Editing a minibinder against an SGNH hydrolase-type esterase domain-containing protein

The target is an SGNH hydrolase-type esterase domain-containing protein from Dreissena polymorpha.

Target sequence: MTTETTKIAFFGDSYVVRLERWGVIPDVPGRFRFFGQGGMRAQRPHQQLLERMLRWEPDVVIVVLGGNDITSRCQPRDISLDILKLCRLVKARGVATVVVAGICQRWAFRDNALTSDRFTAIGSAIDRCVKRYFPVSSMVHVREDVHWLSDGVHLSEEGMAEFMESLRLKLAKIFKPKDLVL

Starting binder sequence: MVKINLSEEEKELLRKKFKEWLKFIGEDVEVTDEAMQSNPFLMALFLDFLIQKFPGVTEEEAEAIYDEVFGKQ

Folding the sequences together gives this model.
């Protein structure tokens, strides 16, 4: 057994892409890899990207999906089941820990029938359903004018820091201090 | 330990508001005692509804309210 660093993979949509490009990520060699594709939905995850992630053999996978699945006609249960299906597949492929990042709030929508209140309610419902089976992180104490970019969808630098902190807190609850090398 | 003591009127109001909330989020399901007791997703949705609508409600409180309104089988 080597003294290698715990391997943490992010898998998901543009939030993962942006986190890799502009996020402030702890500089721990070999710790983090990012497998992101803009627009990805939980309904149809990118299979080649998923297989590339699994070949890396991460110890922890953080799933960042679901926000792009939310429409004015969606059913939260269906999105929850899609996320759970992916999480179960990843777990079955030998990943010891799977965590879901809670769906980030949004403030702008192409779908005129969506509002921020409705999107947040649907995202919260999905997170609650998924939380029954897998750990779900949650950003706390967020402000639209601080933690989001002007597009009302993507996180600012401070928003990405809060996103990472929410995941750090969730991982700290899952791993005893002696079990996690960060 | 939080104790919940809901009147029958309060229980009925919660059922009505939960049905309105389900419609708001796009879940068009019947809210019967049988459905709520046999479907873990409906239980999760009710707990989320409580936490969203009533500031300060804890998970323990939400579970206690669920048990009182729909009963545990």
């Amino acid at each position: 057994m080597t003294t290698e660093t715990t391997k943490i993979a992010f898998f998901g949509d543009s939030y993962v892409v942006r986190l890799e490009r502009w996020g402030v990520i702890p500089d721990v060699p070999g710790r983090f890899r990012f497998f992101g594709q803009g627009g990805m939905r939980a309904q149809r995850p990118h299979q080649q990207l998923l297989e590339r992630m699994l070949r890396w053999e991460p110890d922890v996978v953080i799933v960042v999906l679901g926000g792009n699945d939310i429409t004015s006609r969606c059913q939260p249960r269906d999105i929850s089941l899609d996320i759970l299906k992916l999480c179960r597949l990843v777990k079955a492929r030998g990943v010891a820990t799977v965590v879901v990042a809670g769906i980030c709030q949004r403030w702008a929508f192409r779908d005129n029938a969506l509002t921020s209140d409705r999107f947040t309610a649907i995202g919260s419902a999905i997170d609650r359903c998924v939380k029954r089976y897998f750990p779900v992180s949650s950003m706390v104490h967020v402000r639209e004018d601080v933690h989001w970019l002007s597009d009302g969808v993507h996180l600012s630098e401070e928003g990405m820091a809060e996103f990472m902190e929410s995941l750090r807190l969730k991982l700290a609850k899952i791993f005893k201090p002696k079990d996690l090398v960060l | 330990m939080v104790k919940i003591n809901l009147s029958e009127e309060e229980k009925e109001l919660l059922r009505k508001k939960f049905k309105e909330w389900l419609k708001f989020i796009g879940e068009d399901v019947e809210v019967t005692d049988e459905a709520m007791q046999s479907n873990p997703f409906l239980m999760a949705l009710f707990l989320d509804f409580l936490i969203q609508k009533f500031p300060g409600v804890t998970e323990e409180e939400a579970e206690a309210i669920y048990d009182e309104v729909f009963g545990k089988q």

All structures and effects described here come from computation, and none has been measured in an experiment.

Step 1. F41Q/I51W is a large predicted loss against the starting sequence. In binder helix 3, Phe41 lies against the target's Arg77, Leu81, Leu84 and Cys129, while Ile51 only grazes target Arg128. The variant cannot be placed reliably on the target. Polar glutamine probably suits the leucine-rich patch poorly, though the bulky tryptophan may also contribute. The starting design remains the parent sequence.

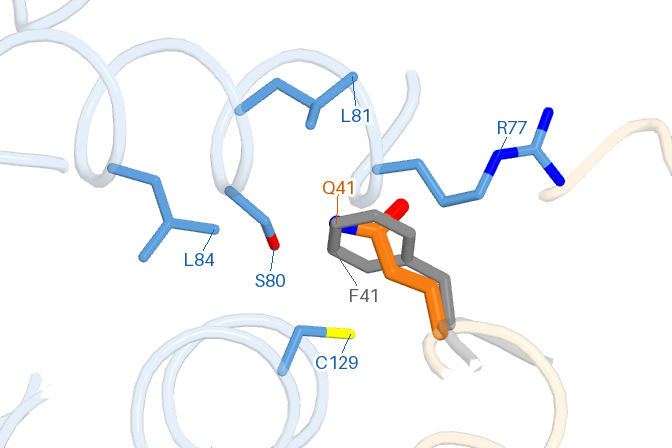
F41Q beside target Arg77, Ser80, Leu81, Leu84 and Cys129, with the old side chain gray, the new one orange and target residues blue. Each close-up shows one of several predicted models, with close polar atoms joined by dashes; some don't hold up in repeat predictions, and the text doesn't count them.

Step 2. E27R/P40V underperforms badly in silico and is dropped. The binder's loop residue Glu27 rests on target Pro76 and hydrogen-bonds to the backbone of Arg77; binder Pro40 just reaches target Arg132 and Tyr133. No dependable binding mode emerges after the edits. An arginine at 27 could be repelled by target Arg77, and removing the proline could alter helix 3.

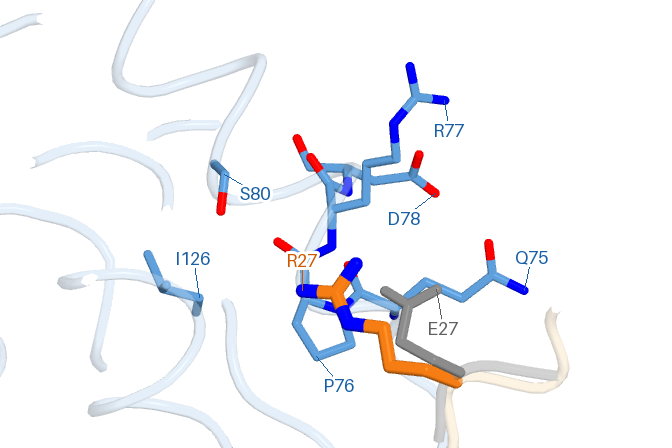
E27R, overlaid on the parent's pose, near target Gln75, Pro76, Arg77 and Asp78.

Step 3. P40H/D48N is predicted to bind much more weakly, so the parent sequence stays. Binder Asp48 hydrogen-bonds to target Ser124 and the Ala125 backbone, and lies against Arg128. Asparagine gives up the negative charge beside that arginine, while histidine adds bulk near target Arg132. With the variant's placement uncertain, either edit could be responsible.

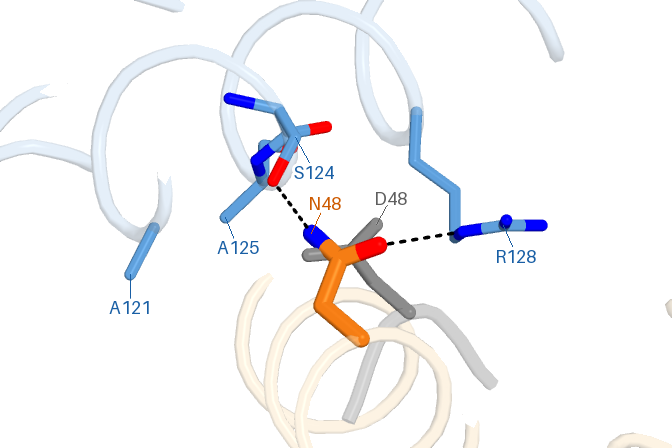
D48N with target Ala121, Ser124, Ala125 and Arg128.

Step 4. G26D/Q52H is predicted to be strongly deleterious and is not kept. Binder Gly26 skims the target's Cys74, Gln75, Pro76 and Arg118, and binder Gln52 hydrogen-bonds to target Ser124. The variant yields no trustworthy complex. The loop may need glycine's small size or backbone freedom, and histidine may not reproduce the glutamine's hydrogen bond.

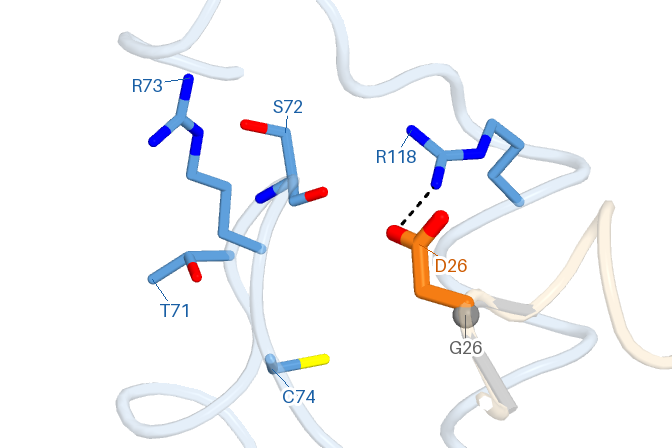
G26D with target Thr71, Ser72, Arg73, Cys74 and Arg118.

Step 5. F24I/D48F brings another large predicted loss. Phe24, in binder helix 1, sits against target Asp117, Arg118 and Ala121, with a backbone hydrogen bond to Arg118. Isoleucine lacks its broad ring, and phenylalanine at 48 replaces a hydrogen-bonding group with a large nonpolar one close to the target helix. Both are plausible costs, but the new contacts cannot be assigned. The parent sequence is unchanged.

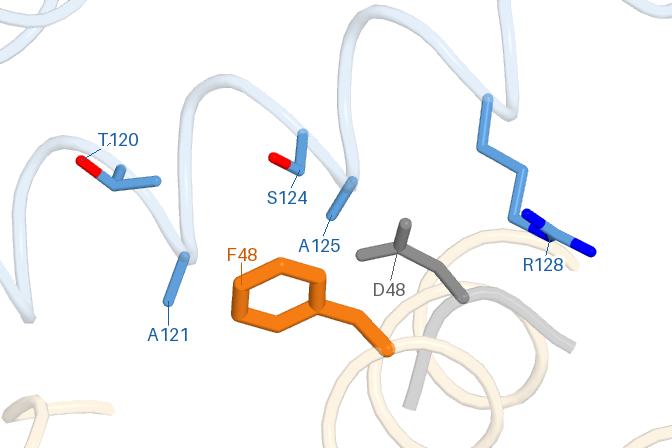
D48F with target Thr120, Ala121, Ser124, Ala125 and Arg128.

Step 6. With I25R/I51E, the binder is predicted to bind far more weakly, and the pair is discarded. Binder Ile25 nestles among the target's nonpolar Pro76, Ala121 and Ile122. The variant has no well-defined position on the target. A long, charged arginine seems a poor match for that patch, although this step does not separate it from the glutamate at 51.

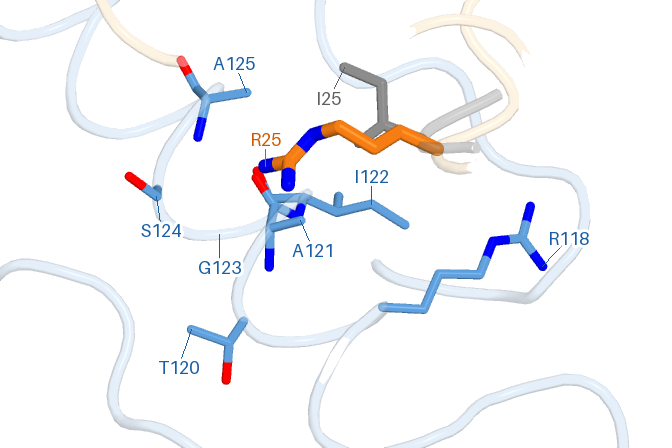
I25R, overlaid on the parent's pose, near target Arg118, Ala121, Ile122 and Ala125.

Step 7. V29P/D48S outperforms the parent sequence in silico. Binder Ser48 touches only target Ala125, giving up the aspartate's hydrogen bonds, and loop position 29 has no lasting target contact before or after. Elsewhere, binder Glu27 gains a salt bridge with target Arg77, Pro40 settles against target Arg132, and Phe41 reaches target Ser80. Binder Leu45 loses target Ala125, and Gln52 loses its hydrogen bond to target Ser124. The smaller serine may let the binder reseat, or proline may stiffen the loop. Both edits enter the parent sequence.

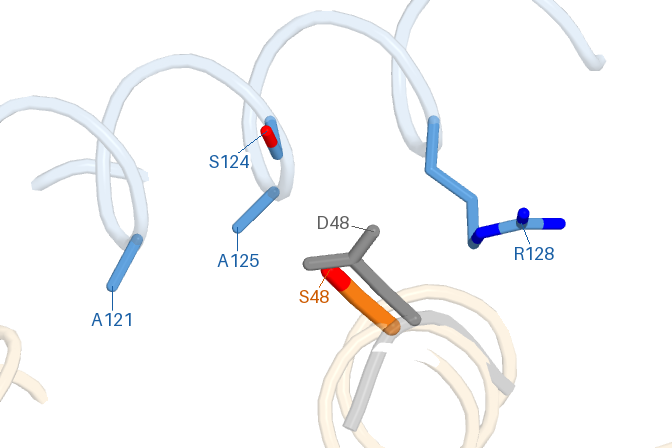
D48S with target Ala121, Ser124, Ala125 and Arg128.

Step 8. L45F/I51L is predicted to bind much more tightly. Binder Leu45 touches only target Cys129, whereas Phe45 spans target Pro76, Arg77, Ala125 and Cys129. Binder Leu51 merely brushes target Arg128, as isoleucine does. The contacts suggest that the ring fills space between two helical stretches of the target, though neither edit is tested alone. Both are carried forward in the new parent sequence.

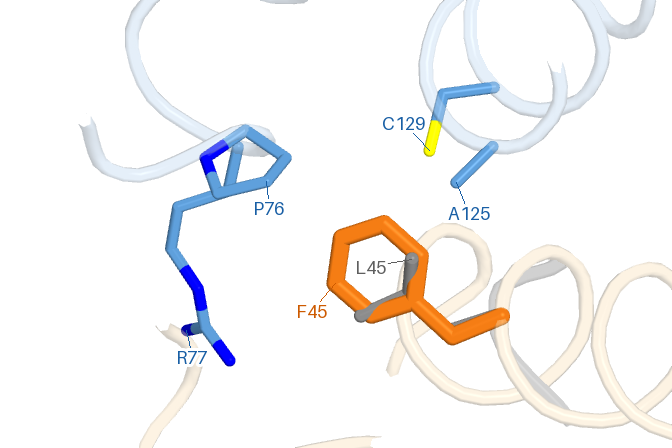
L45F with target Pro76, Arg77, Ala125 and Cys129.

Step 9. S48D/Q52K is predicted to be neutral. In place of serine's lone contact, binder Asp48 hydrogen-bonds to target Ser124 and the Ala125 backbone and forms a salt bridge with Arg128. Binder Lys52 trades glutamine's contact with target Ala121 for a hydrogen bond to Ser124, and binder Trp21 now meets that alanine. The added polar bonds may only repay the cost of stripping water from charged groups. The parent sequence keeps Ser48 and Gln52.

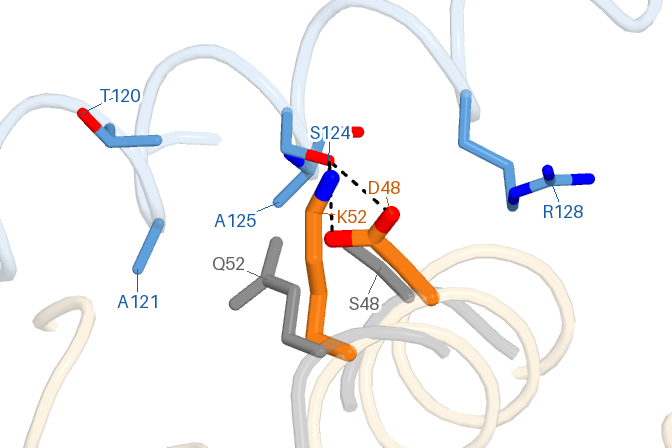
S48D/Q52K with target Thr120, Ala121, Ser124, Ala125 and Arg128.

Step 10. I25R/F41L underperforms by a wide margin in silico and is set aside. The edits disturb both the Ile25 contact with target Pro76, Ala121 and Ile122 and the Phe41 contact around target Leu81 and Leu84. As in step 6, a variant carrying Arg25 cannot be placed with confidence. That casts suspicion on the arginine and leaves open whether leucine alone could serve at 41.

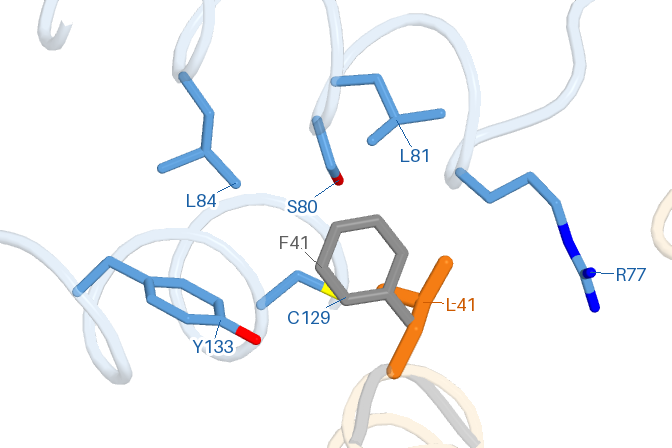
F41L, overlaid on the parent's pose, with target Arg77, Ser80, Leu81, Leu84, Cys129 and Tyr133.

Step 11. For F24L/E27W the predicted loss is large, and the parent sequence stands. Tryptophan cannot form the salt bridge that binder Glu27 makes with target Arg77, and leucine offers less surface than Phe24 to target Asp117, Arg118 and Ala121. Either change might explain why no reliable complex is found.

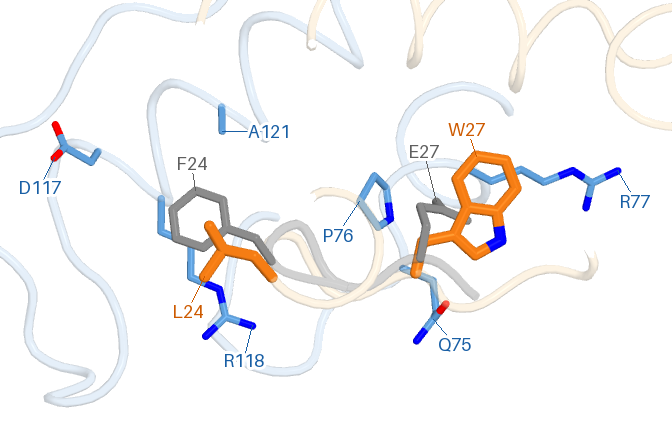
F24L/E27W with target Gln75, Pro76, Arg77, Asp117, Arg118 and Ala121.

Step 12. G26M/F41M is predicted to be highly deleterious and is rejected. The variant's binding mode is unresolved. Methionine keeps binder position 41 nonpolar, but its flexible chain may cover target Leu81, Leu84 and Cys129 less well than a ring. At 26 it may crowd the binder loop near target Cys74, Gln75 and Pro76, in keeping with step 4.

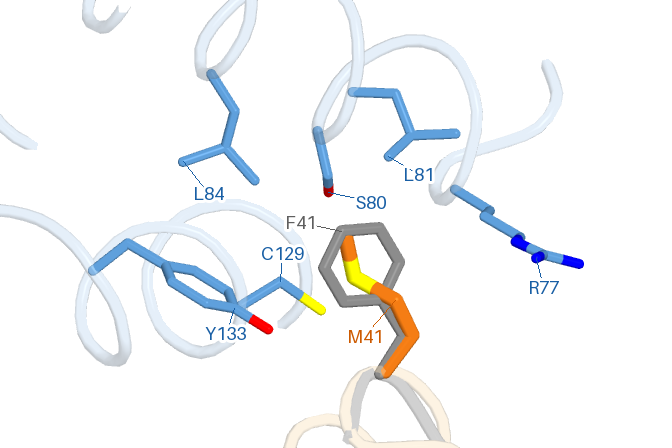
F41M with target Arg77, Ser80, Leu81, Leu84, Cys129 and Tyr133.

Step 13. F24Q/L51E is predicted to bind more weakly and is not adopted. Binder Gln24 keeps the backbone hydrogen bond to target Arg118 but loses the ring's packing, and neighbouring Ile25 loses target Ala121. Binder Glu51 turns a glancing contact with target Arg128 into a salt bridge, which apparently does not compensate. Since Glu51 is compatible with a defined complex here, Arg25 looks the likelier problem in step 6.

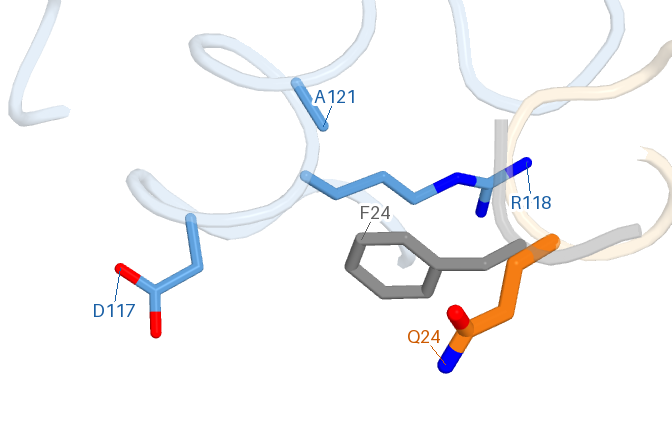
F24Q with target Asp117, Arg118 and Ala121.

Step 14. E27D/L47K gives a large predicted loss, leaving the parent sequence in place. The shorter binder Asp27 retains the salt bridge with target Arg77 but loses the hydrogen bond to its backbone and the contact with Pro76. Binder Leu47 lies along target Arg128, whereas Lys47 brings a positive charge close to target Arg132. Shorter reach and charge repulsion may both contribute.

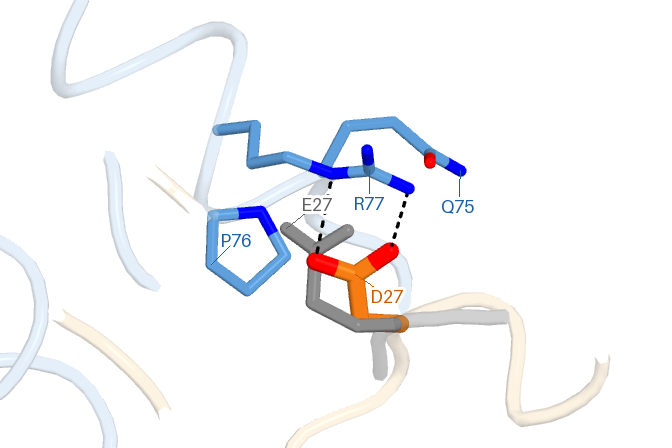
E27D with target Gln75, Pro76 and Arg77.

Step 15. M43F/S48I underperforms the parent sequence in silico. Binder Phe43 leans on target Arg132, which methionine scarcely reaches, and Ile48 adds target Ser124 and Arg128 to the Ala125 contact. Binder Gln52 leaves target Ala121 and hydrogen-bonds to Ser124. These mostly added contacts do not explain the result, though a branched side chain at 48 might hinder close seating. Neither edit is kept.

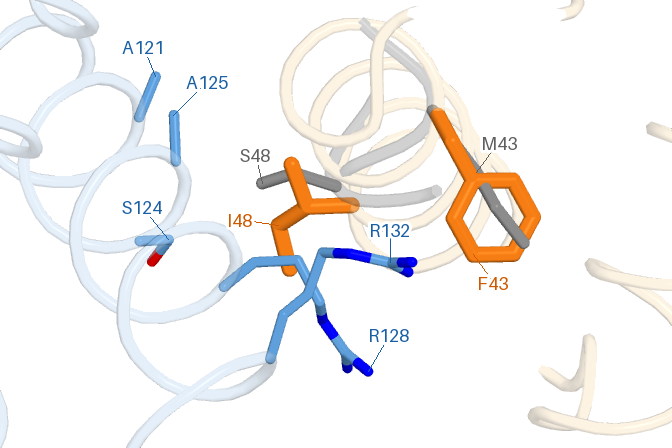
M43F/S48I with target Ala121, Ser124, Ala125, Arg128 and Arg132.

Step 16. F41Y/F45Y is predicted to bind far more weakly and is discarded. Binder Tyr41 keeps target Leu81, Leu84 and Cys129 but loses Arg77 and Ser80. Binder Tyr45 hydrogen-bonds to the backbone of target Arg77, yet its packing shrinks to Ala125 and Cys129. Binder Trp21 gains target Ala125, while Ile25 loses target Pro76 and Glu27 loses its salt bridge. One or both hydroxyls appear to push the binder away from target Pro76 and Arg77.

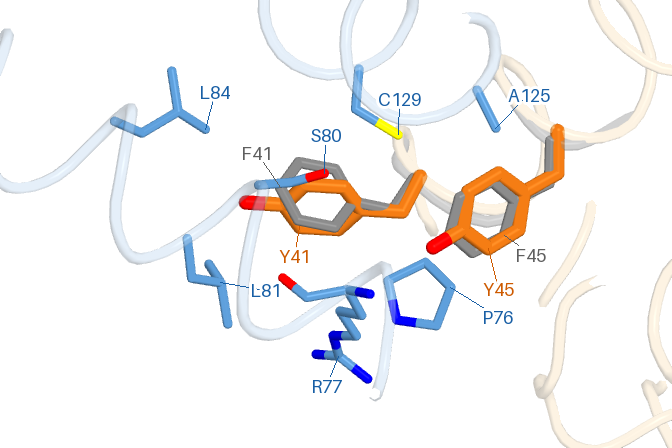
F41Y/F45Y with target Pro76, Arg77, Ser80, Leu81, Leu84, Ala125 and Cys129.

The best design is the one from step 8, carrying V29P/L45F/D48S/I51L. It is predicted to bind much more tightly than the start, and its interface is modelled with confidence.

Final binder sequence: MVKINLSEEEKELLRKKFKEWLKFIGEDPEVTDEAMQSNPFLMAFFLSFLLQKFPGVTEEEAEAIYDEVFGKQ

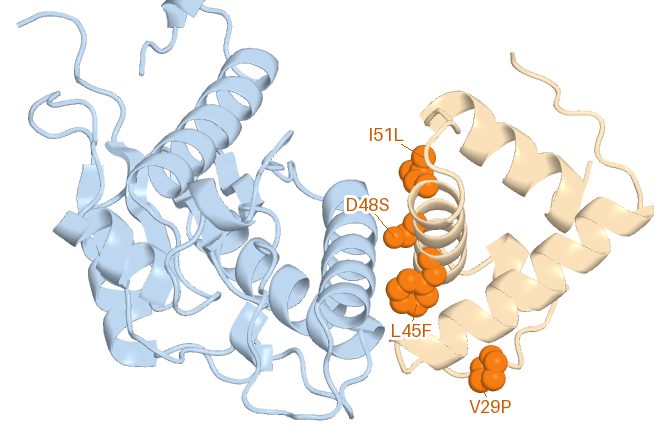
The final complex, with the target pale blue, the binder pale orange and the side chains that differ from the start as orange spheres.

The predictions favor a binder that covers the target's helical face with closely fitting nonpolar side chains, although paired edits make each position's preference an inference. In binder helix 3, they favor phenylalanine at 41, over target Leu81, Leu84 and Cys129, and at 45, bridging from target Pro76 and Arg77 to Ala125 and Cys129. In helix 1, they favor a ring at 24 against target Asp117, Arg118 and Ala121, and an aliphatic residue at 25 against target Pro76, Ala121 and Ile122.

Around that core, the favored binder has glycine at 26 and glutamate at 27, which is long enough to engage both the charge and the backbone of target Arg77. Serine suits position 48 alongside Pro29, and aspartate does about as well when paired with Lys52. Binder Pro40 rests on target Arg132, while binder Ala44 and Leu47 lie against target Arg128 and binder Glu59 pairs with its charge.

The predictions argue against shrinking the core rings or making them polar, even with tyrosine's hydroxyl. They also disfavor positive charge at binder positions 25, 27 and 47 on this arginine-rich surface, and bulky nonpolar residues at 48. Added salt bridges and hydrogen bonds bring no predicted gain where core packing is lost.